# Nanobody changes at the surface of a Youngiibacter DUF1659 protein

The target was a DUF1659 domain-containing protein from Youngiibacter, possibly a single domain of it.

Target sequence: MAVSVNKETTALLITYIKEVVNGKTTYESRRFRNFKTAALPEDIHEIAAKISSLGEQATFSYKLEDVSSLAAV

Starting nanobody, numbered sequentially along the chain: QVQLVESGGRLVQTGGSLRLSCAASGDTISNYVMGWFRQAPGKEREFVAAISSRRGTAYYADSVAGRFTISRDNAKNTVALQMNSLKPEDTAIYYCAALGSPYSGNPGAYWGQGTQVTVSS

Folding the sequences together gives this model.
Amino acid sequence: MAVSVNKETTALLITYIKEVVNGKTTYESRRFRNFKTAALPEDIHEIAAKISSLGEQATFSYKLEDVSSLAAV
Amino acid sequence: QVQLVESGGRLVQTGGSLRLSCAASGDTISNYVMGWFRQAPGKEREFVAAISSRRGTAYYADSVAGRFTISRDNAKNTVALQMNSLKPEDTAIYYCAALGSPYSGNPGAYWGQGTQVTVSS
Repeated sequence: MAVSVNKETTALLITYIKEVVNGKTTYESRRFRNFKTAALPEDIHEIAAKISSLGEQATFSYKLEDVSSLAAV
Repeated sequence: QVQLVESGGRLVQTGGSLRLSCAASGDTISNYVMGWFRQAPGKEREFVAAISSRRGTAYYADSVAGRFTISRDNAKNTVALQMNSLKPEDTAIYYCAALGSPYSGNPGAYWGQGTQVTVSS
């Protein structure tokens, strides 16, 4: 039995290093929503990285958050 | 080394439409993420829209998504912002930006001088 997958939303979560004090690192995150589901990861990363580079905080990680529906076909 | 000049800002009524243009010189925009930012009186400059260098993938601030469309024409070295369903809170000076790569040695962003958009109620 085949299962269809339909991507409904795509967002990029960027986690930044907020500060390091006495060896303890704290983080904060910003979510970039409103990408078209057909957008390629390379383009998503390029846009987000360039916008983020205008700020002062160092990036820690980039994660894609996709929500997809599943249906039996 | 990119010089950017915005045009098209003017007074429009609430609900109206306006198209801003950004002409680039000194370098091709083909390797830049291009963007639009805006600054209202007494507020900090805020992100409006950006468009990827290769495939023209666009990203919009929540406040303008569905109403504004960014586009680029690499052959003409221009970027545009189509603004529909304008609201008084869209009143601002709009700036075009070319956002350089951290890995290409560019010194960050290049900015235009801005164009005034005023939306009357």

All structures and binding outcomes here were computed, and none was measured.

## The CDR2 and CDR3 loops

S52P was predicted to weaken binding to the target. In CDR2, the binder's Ser52 had rested against target Asp43 and Ile47, but with proline no reliable complex emerged. Proline restricts the backbone and lacks an amide hydrogen, so it may have distorted the loop. The starting nanobody remained the parent sequence, the best so far and the basis for the next variant.

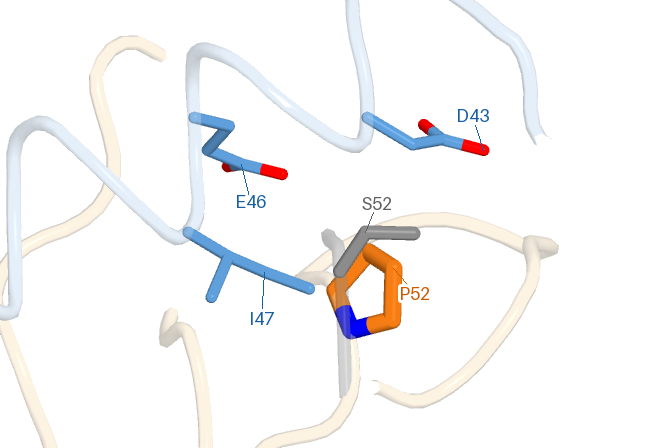
S52P beside target Asp43, Glu46 and Ile47, with the old side chain gray, the new one orange and target residues blue. These views use one predicted model apiece and draw its polar contacts as dashes; the text goes by what most predictions agree on, which may be fewer bonds.

With T57Y/Y59V/L99P, the modelled association seemed to deteriorate. The binder's Thr57 had hydrogen-bonded to target Asp43, its Tyr59 had lain against target Phe32, Asn34, Phe35 and Ile47, and its CDR3 Leu99 had met target Lys50 and Leu54. The variant could not be placed with confidence, and any of these three disruptions could have been responsible.

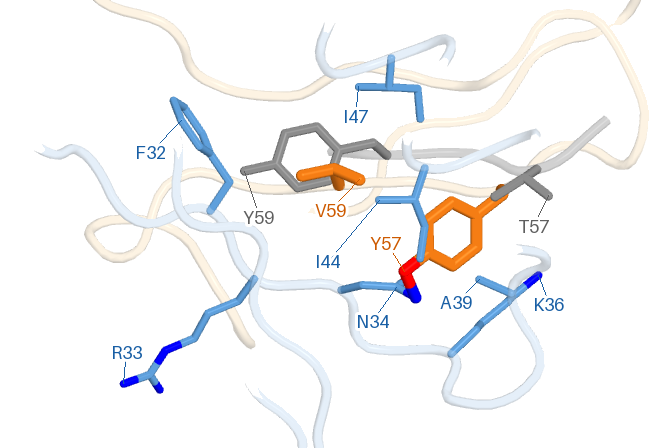
T57Y/Y59V near target Phe32, Asn34, Ala39 and Ile47.

With A58W/A109T, the binder was expected to bind more tightly. Its Ala58 had only grazed target Phe35, whereas Trp58 spread across the target loop at Asn34, Phe35 and Lys36, forming a backbone-to-backbone hydrogen bond with Lys36. Binder Tyr60 gained a similar bond to target Asn34, and in CDR3, Thr109 made fuller contact with target Leu54 than alanine had. Either larger side chain could have helped, and both entered the parent sequence.

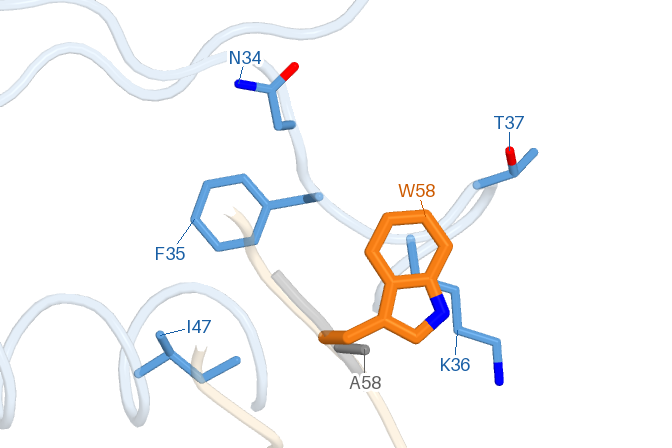
A58W beside target Asn34, Phe35 and Lys36.

G56S/T57S/Y103G strengthened predicted binding. Binder position 56 still only brushed target Lys36, and Ser57 kept threonine's contacts with target Ala39 and Asp43, including the hydrogen bond to Asp43. In CDR3, Gly103 gave up tyrosine's faint contact with target Glu42 and Glu46, while Ser101 lost a hydrogen bond to Glu46. These contacts did not explain the gain. All three changes were carried forward.

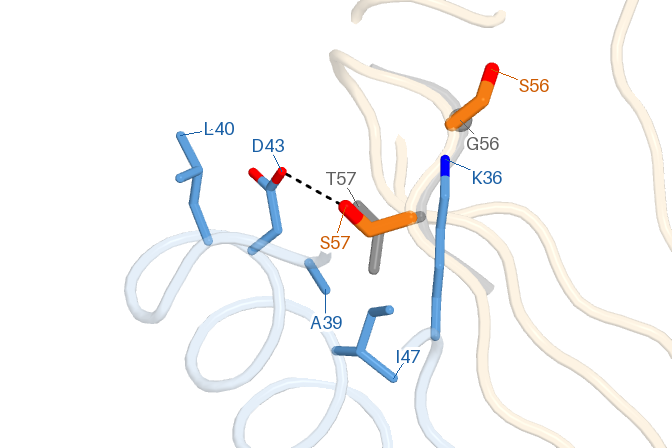
G56S/T57S near target Lys36, Ala39 and Asp43.

With S57T/L99M, the computed association seemed to deteriorate sharply. The binder's restored Thr57 made the same contacts as serine. Its Met99 still reached target Lys50 but lost Leu54, which binder Trp111 now touched. Flexible methionine may have suited that spot less well than branched leucine, although the two changes were not separated.

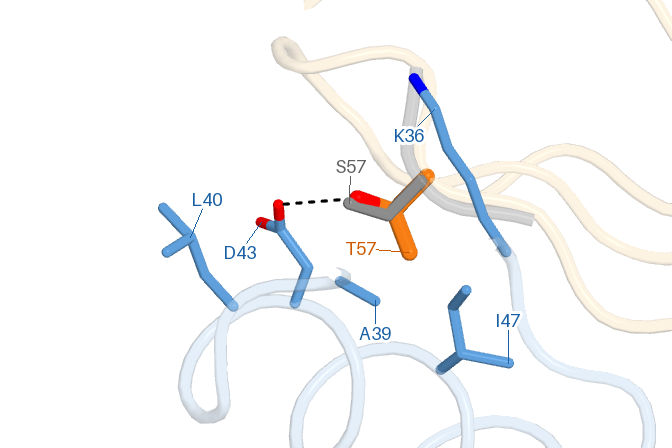
S57T beside target Ala39 and Asp43.

With Y59L/G100D/S101L, the binder was expected to bind far less tightly. Its Leu59 kept part of tyrosine's footprint but lost target Arg33 and Ile51. Binder Gly100 had made a backbone hydrogen bond to target Lys50, whereas Asp100 hardly reached that lysine despite its opposite charge. Leu101 leaned on Lys50 more than serine had, but this apparently could not offset the combined losses.

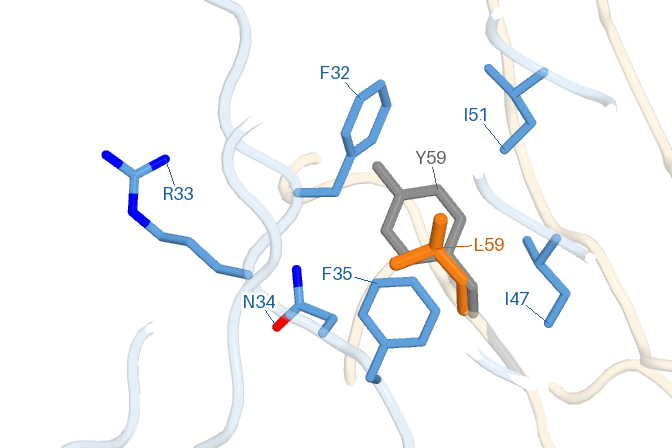
Y59L among target Phe32, Arg33, Phe35 and Ile51.

## Along the target helix

I51L/S53T was predicted to weaken binding. Binder position 51 only skimmed target Ile47 with either side chain. Binder Thr53 kept serine's backbone and side-chain hydrogen bonds to target Glu46 and added some packing there. No lost contact accounted for the decline, and the parent sequence stood.

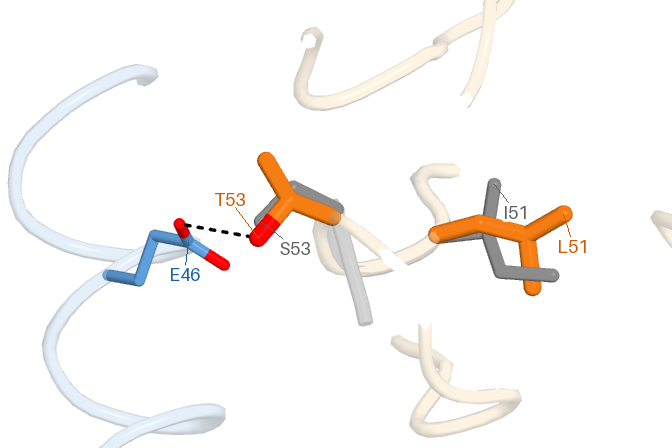
I51L/S53T with target Glu46.

With A50L, the modelled association seemed to improve. The binder's Ala50 had scarcely reached Ile47 and Ile51 on the target helix, but leucine settled against both, probably burying more nonpolar surface. Binder Phe47 gained contact with target Leu54, and binder Asp62 formed a salt bridge with target Arg33, though binder Val33 and Tyr59 gave up some packing. Leu50 joined the parent sequence.

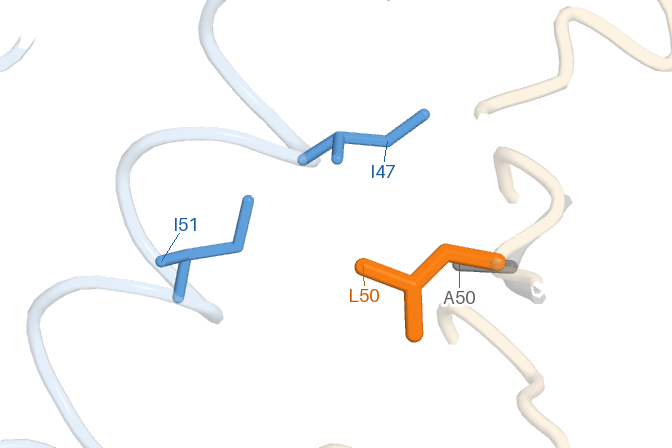
A50L beside target Ile47 and Ile51.

With R55P/S101D, the binder was expected to bind less tightly. Its Arg55 had lain against target Leu40 and formed a salt bridge with Asp43, while Pro55 made no lasting contact. Binder Asp101, like serine, stayed at the fringe of target Lys50. Losing a positive charge beside an acidic patch was a plausible cause, though not an isolated one.

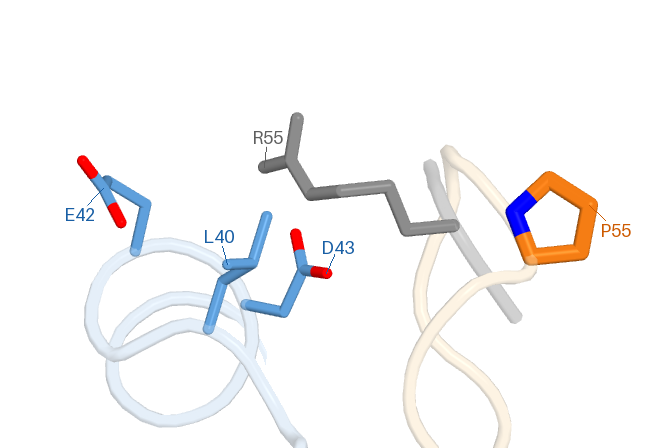
R55P near target Leu40, Glu42 and Asp43.

## The target loop and neighboring isoleucines

W58H/L99M greatly weakened predicted binding. The binder's smaller His58 only brushed the target, and the backbone hydrogen bonds from binder positions 58 and 60 to target Lys36 and Asn34 disappeared. Binder Met99 again lost target Leu54. With both the loop and the helix contacts diminished, neither change could take sole blame.

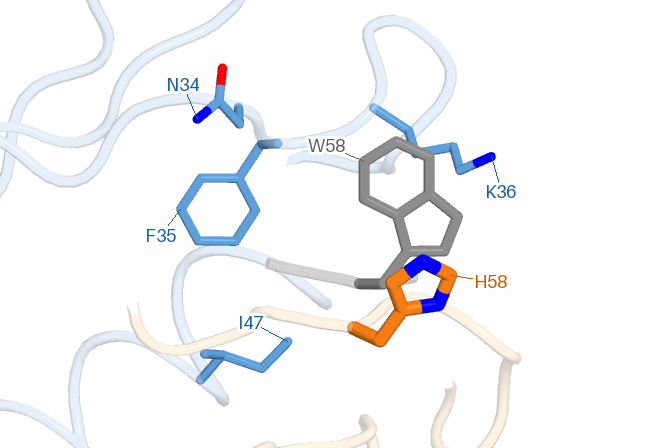
W58H beside target Asn34, Phe35 and Lys36.

With L50I, the computed association seemed to deteriorate severely. The binder's Ile50 touched target Ile47 and Ile51 just as leucine had, so the contacts offered no explanation. Isoleucine branches closer to the backbone, which suggests that shape mattered here as well as hydrophobicity.

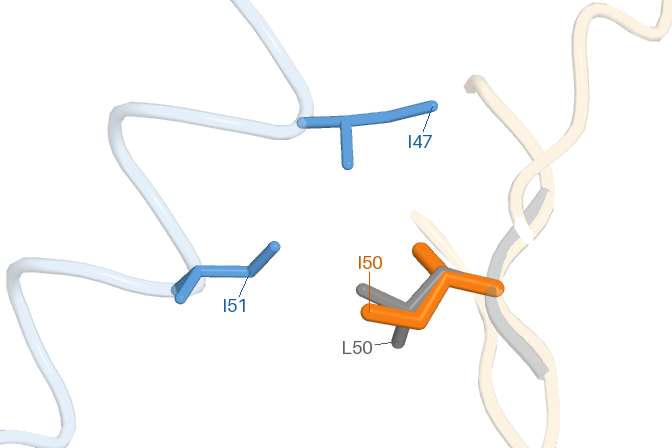
L50I against target Ile47 and Ile51.

With L50N/W58M, the binder was expected to bind much less tightly, and its position on the target became uncertain. Polar asparagine replaced the leucine that had covered target Ile47 and Ile51, while methionine replaced the broad ring lying along target Asn34 to Lys36. Either could have undermined the fit.

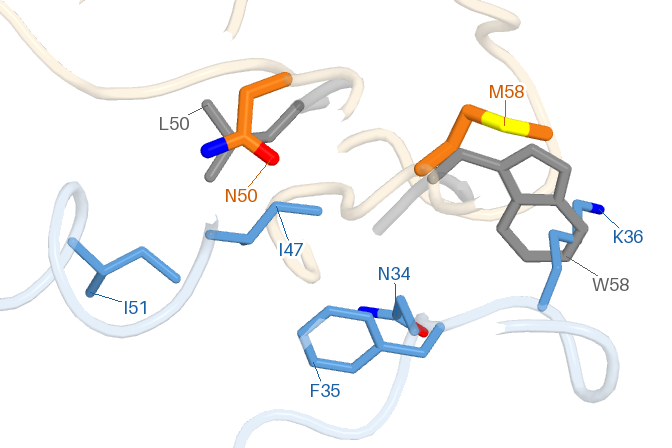
L50N/W58M near target Asn34, Phe35, Lys36, Ile47 and Ile51.

## Around target Asp43 and Glu46

S52H/S101E was predicted to weaken binding. The binder's His52 hydrogen-bonded to target Asp43 and Glu46, but it no longer met Ile47, and binder Ser53 lost both its bonds to Glu46. Binder Glu101 formed a salt bridge with target Lys50 while approaching the like-charged Glu46. Each new attraction therefore came with a possible cost.

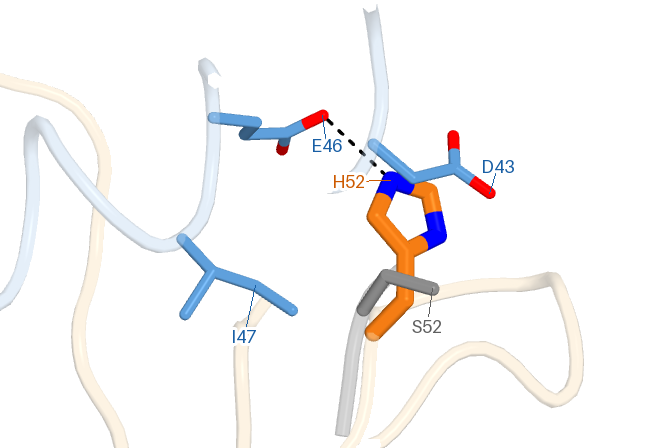
S52H beside target Asp43, Glu46 and Ile47.

With S52V, the modelled association seemed to deteriorate markedly. Valine kept serine's contacts with target Asp43 and Ile47, but binder Ser53 lost its backbone bond to target Glu46, and binder Leu50 and Phe47 lost target Ile47 and Leu54, respectively. Binder Arg54 gained a salt bridge to Glu46, apparently too little to compensate. Together with proline and histidine, valine suggested that this position had little room for anything bulkier than serine.

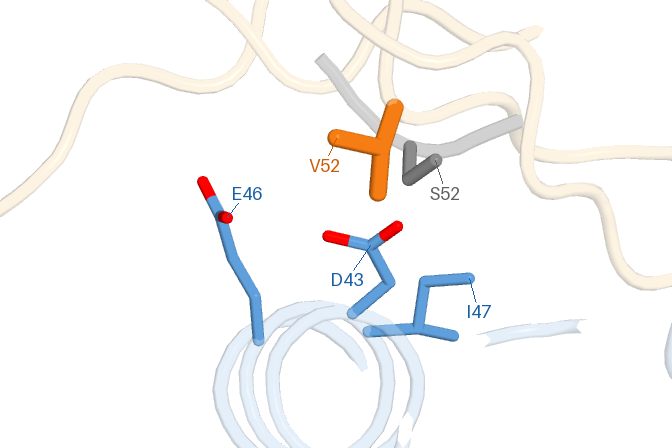
S52V beside target Asp43, Glu46 and Ile47.

With S57L, the binder was expected to bind far less tightly, and no dependable binding geometry was found. Its Ser57 had sat against target Ala39 and hydrogen-bonded to Asp43. Leucine is larger and lacks the hydroxyl, so both crowding and the missing bond were plausible causes.

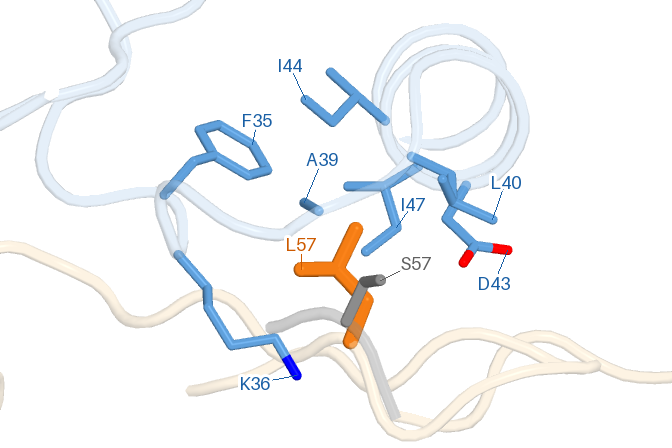
S57L near target Ala39, Asp43 and Ile47.

S57L/Y59H greatly weakened predicted binding, again leaving the complex ill-defined. Besides removing the binder's Ser57 hydroxyl, it replaced the tyrosine that had rested on target Phe32, Arg33 and Phe35. Since S57L alone had done similar damage, the effect of His59 could not be judged.

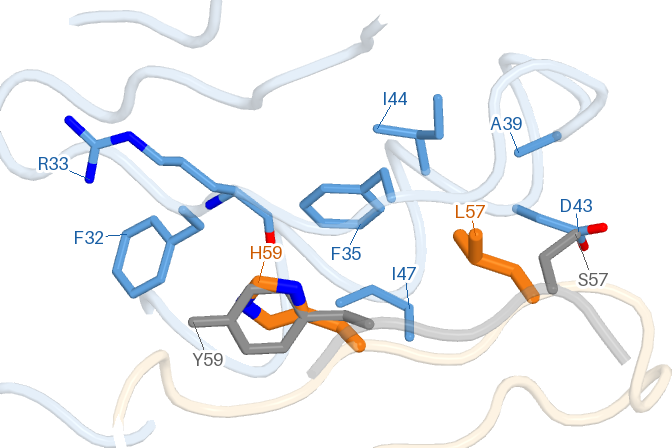
S57L/Y59H near target Phe32, Arg33, Phe35, Ala39 and Asp43.

## The whole interface

The best design carried A50L/G56S/T57S/A58W/Y103G/A109T. It had a confidently modelled interface and was predicted to bind far better than the starting nanobody.

Final sequence: QVQLVESGGRLVQTGGSLRLSCAASGDTISNYVMGWFRQAPGKEREFVALISSRRSSWYYADSVAGRFTISRDNAKNTVALQMNSLKPEDTAIYYCAALGSPGSGNPGTYWGQGTQVTVSS

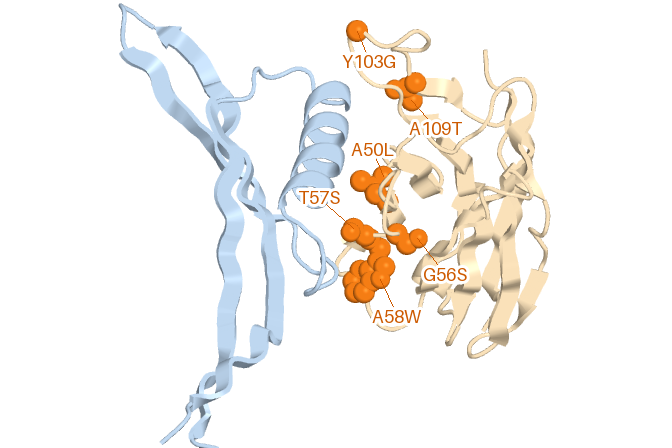
The final complex, with the target pale blue, the binder pale orange and side chains that differ from the start as orange spheres.

The predictions favored covering the target's helical Ile47, Ile51 and Leu54 with well-fitting, largely nonpolar side chains, supplied by binder Phe37, Phe47, Leu50, Leu99 and Thr109. The clearest evidence was at position 50, where leucine outperformed both alanine and isoleucine. Along the target's Phe32 to Lys36 stretch, they favored the large aromatic rings of binder Trp58 and Tyr59, supported by backbone hydrogen bonds from positions 58 and 60 and a salt bridge from Asp62.

At target Asp43 and Glu46, the favored partners were small hydroxyl-bearing residues at binder positions 52, 53 and 57, with positively charged Arg55 alongside. Binder Gly100 supplied a backbone hydrogen bond to target Lys50.

The predictions argued against extra bulk at binder positions 52 and 57 and against isoleucine at 50. More tentatively, since these came with other changes, they also disfavored proline at 55 or 99, methionine at 99, smaller replacements for Trp58 or Tyr59, and acidic residues at 100 or 101.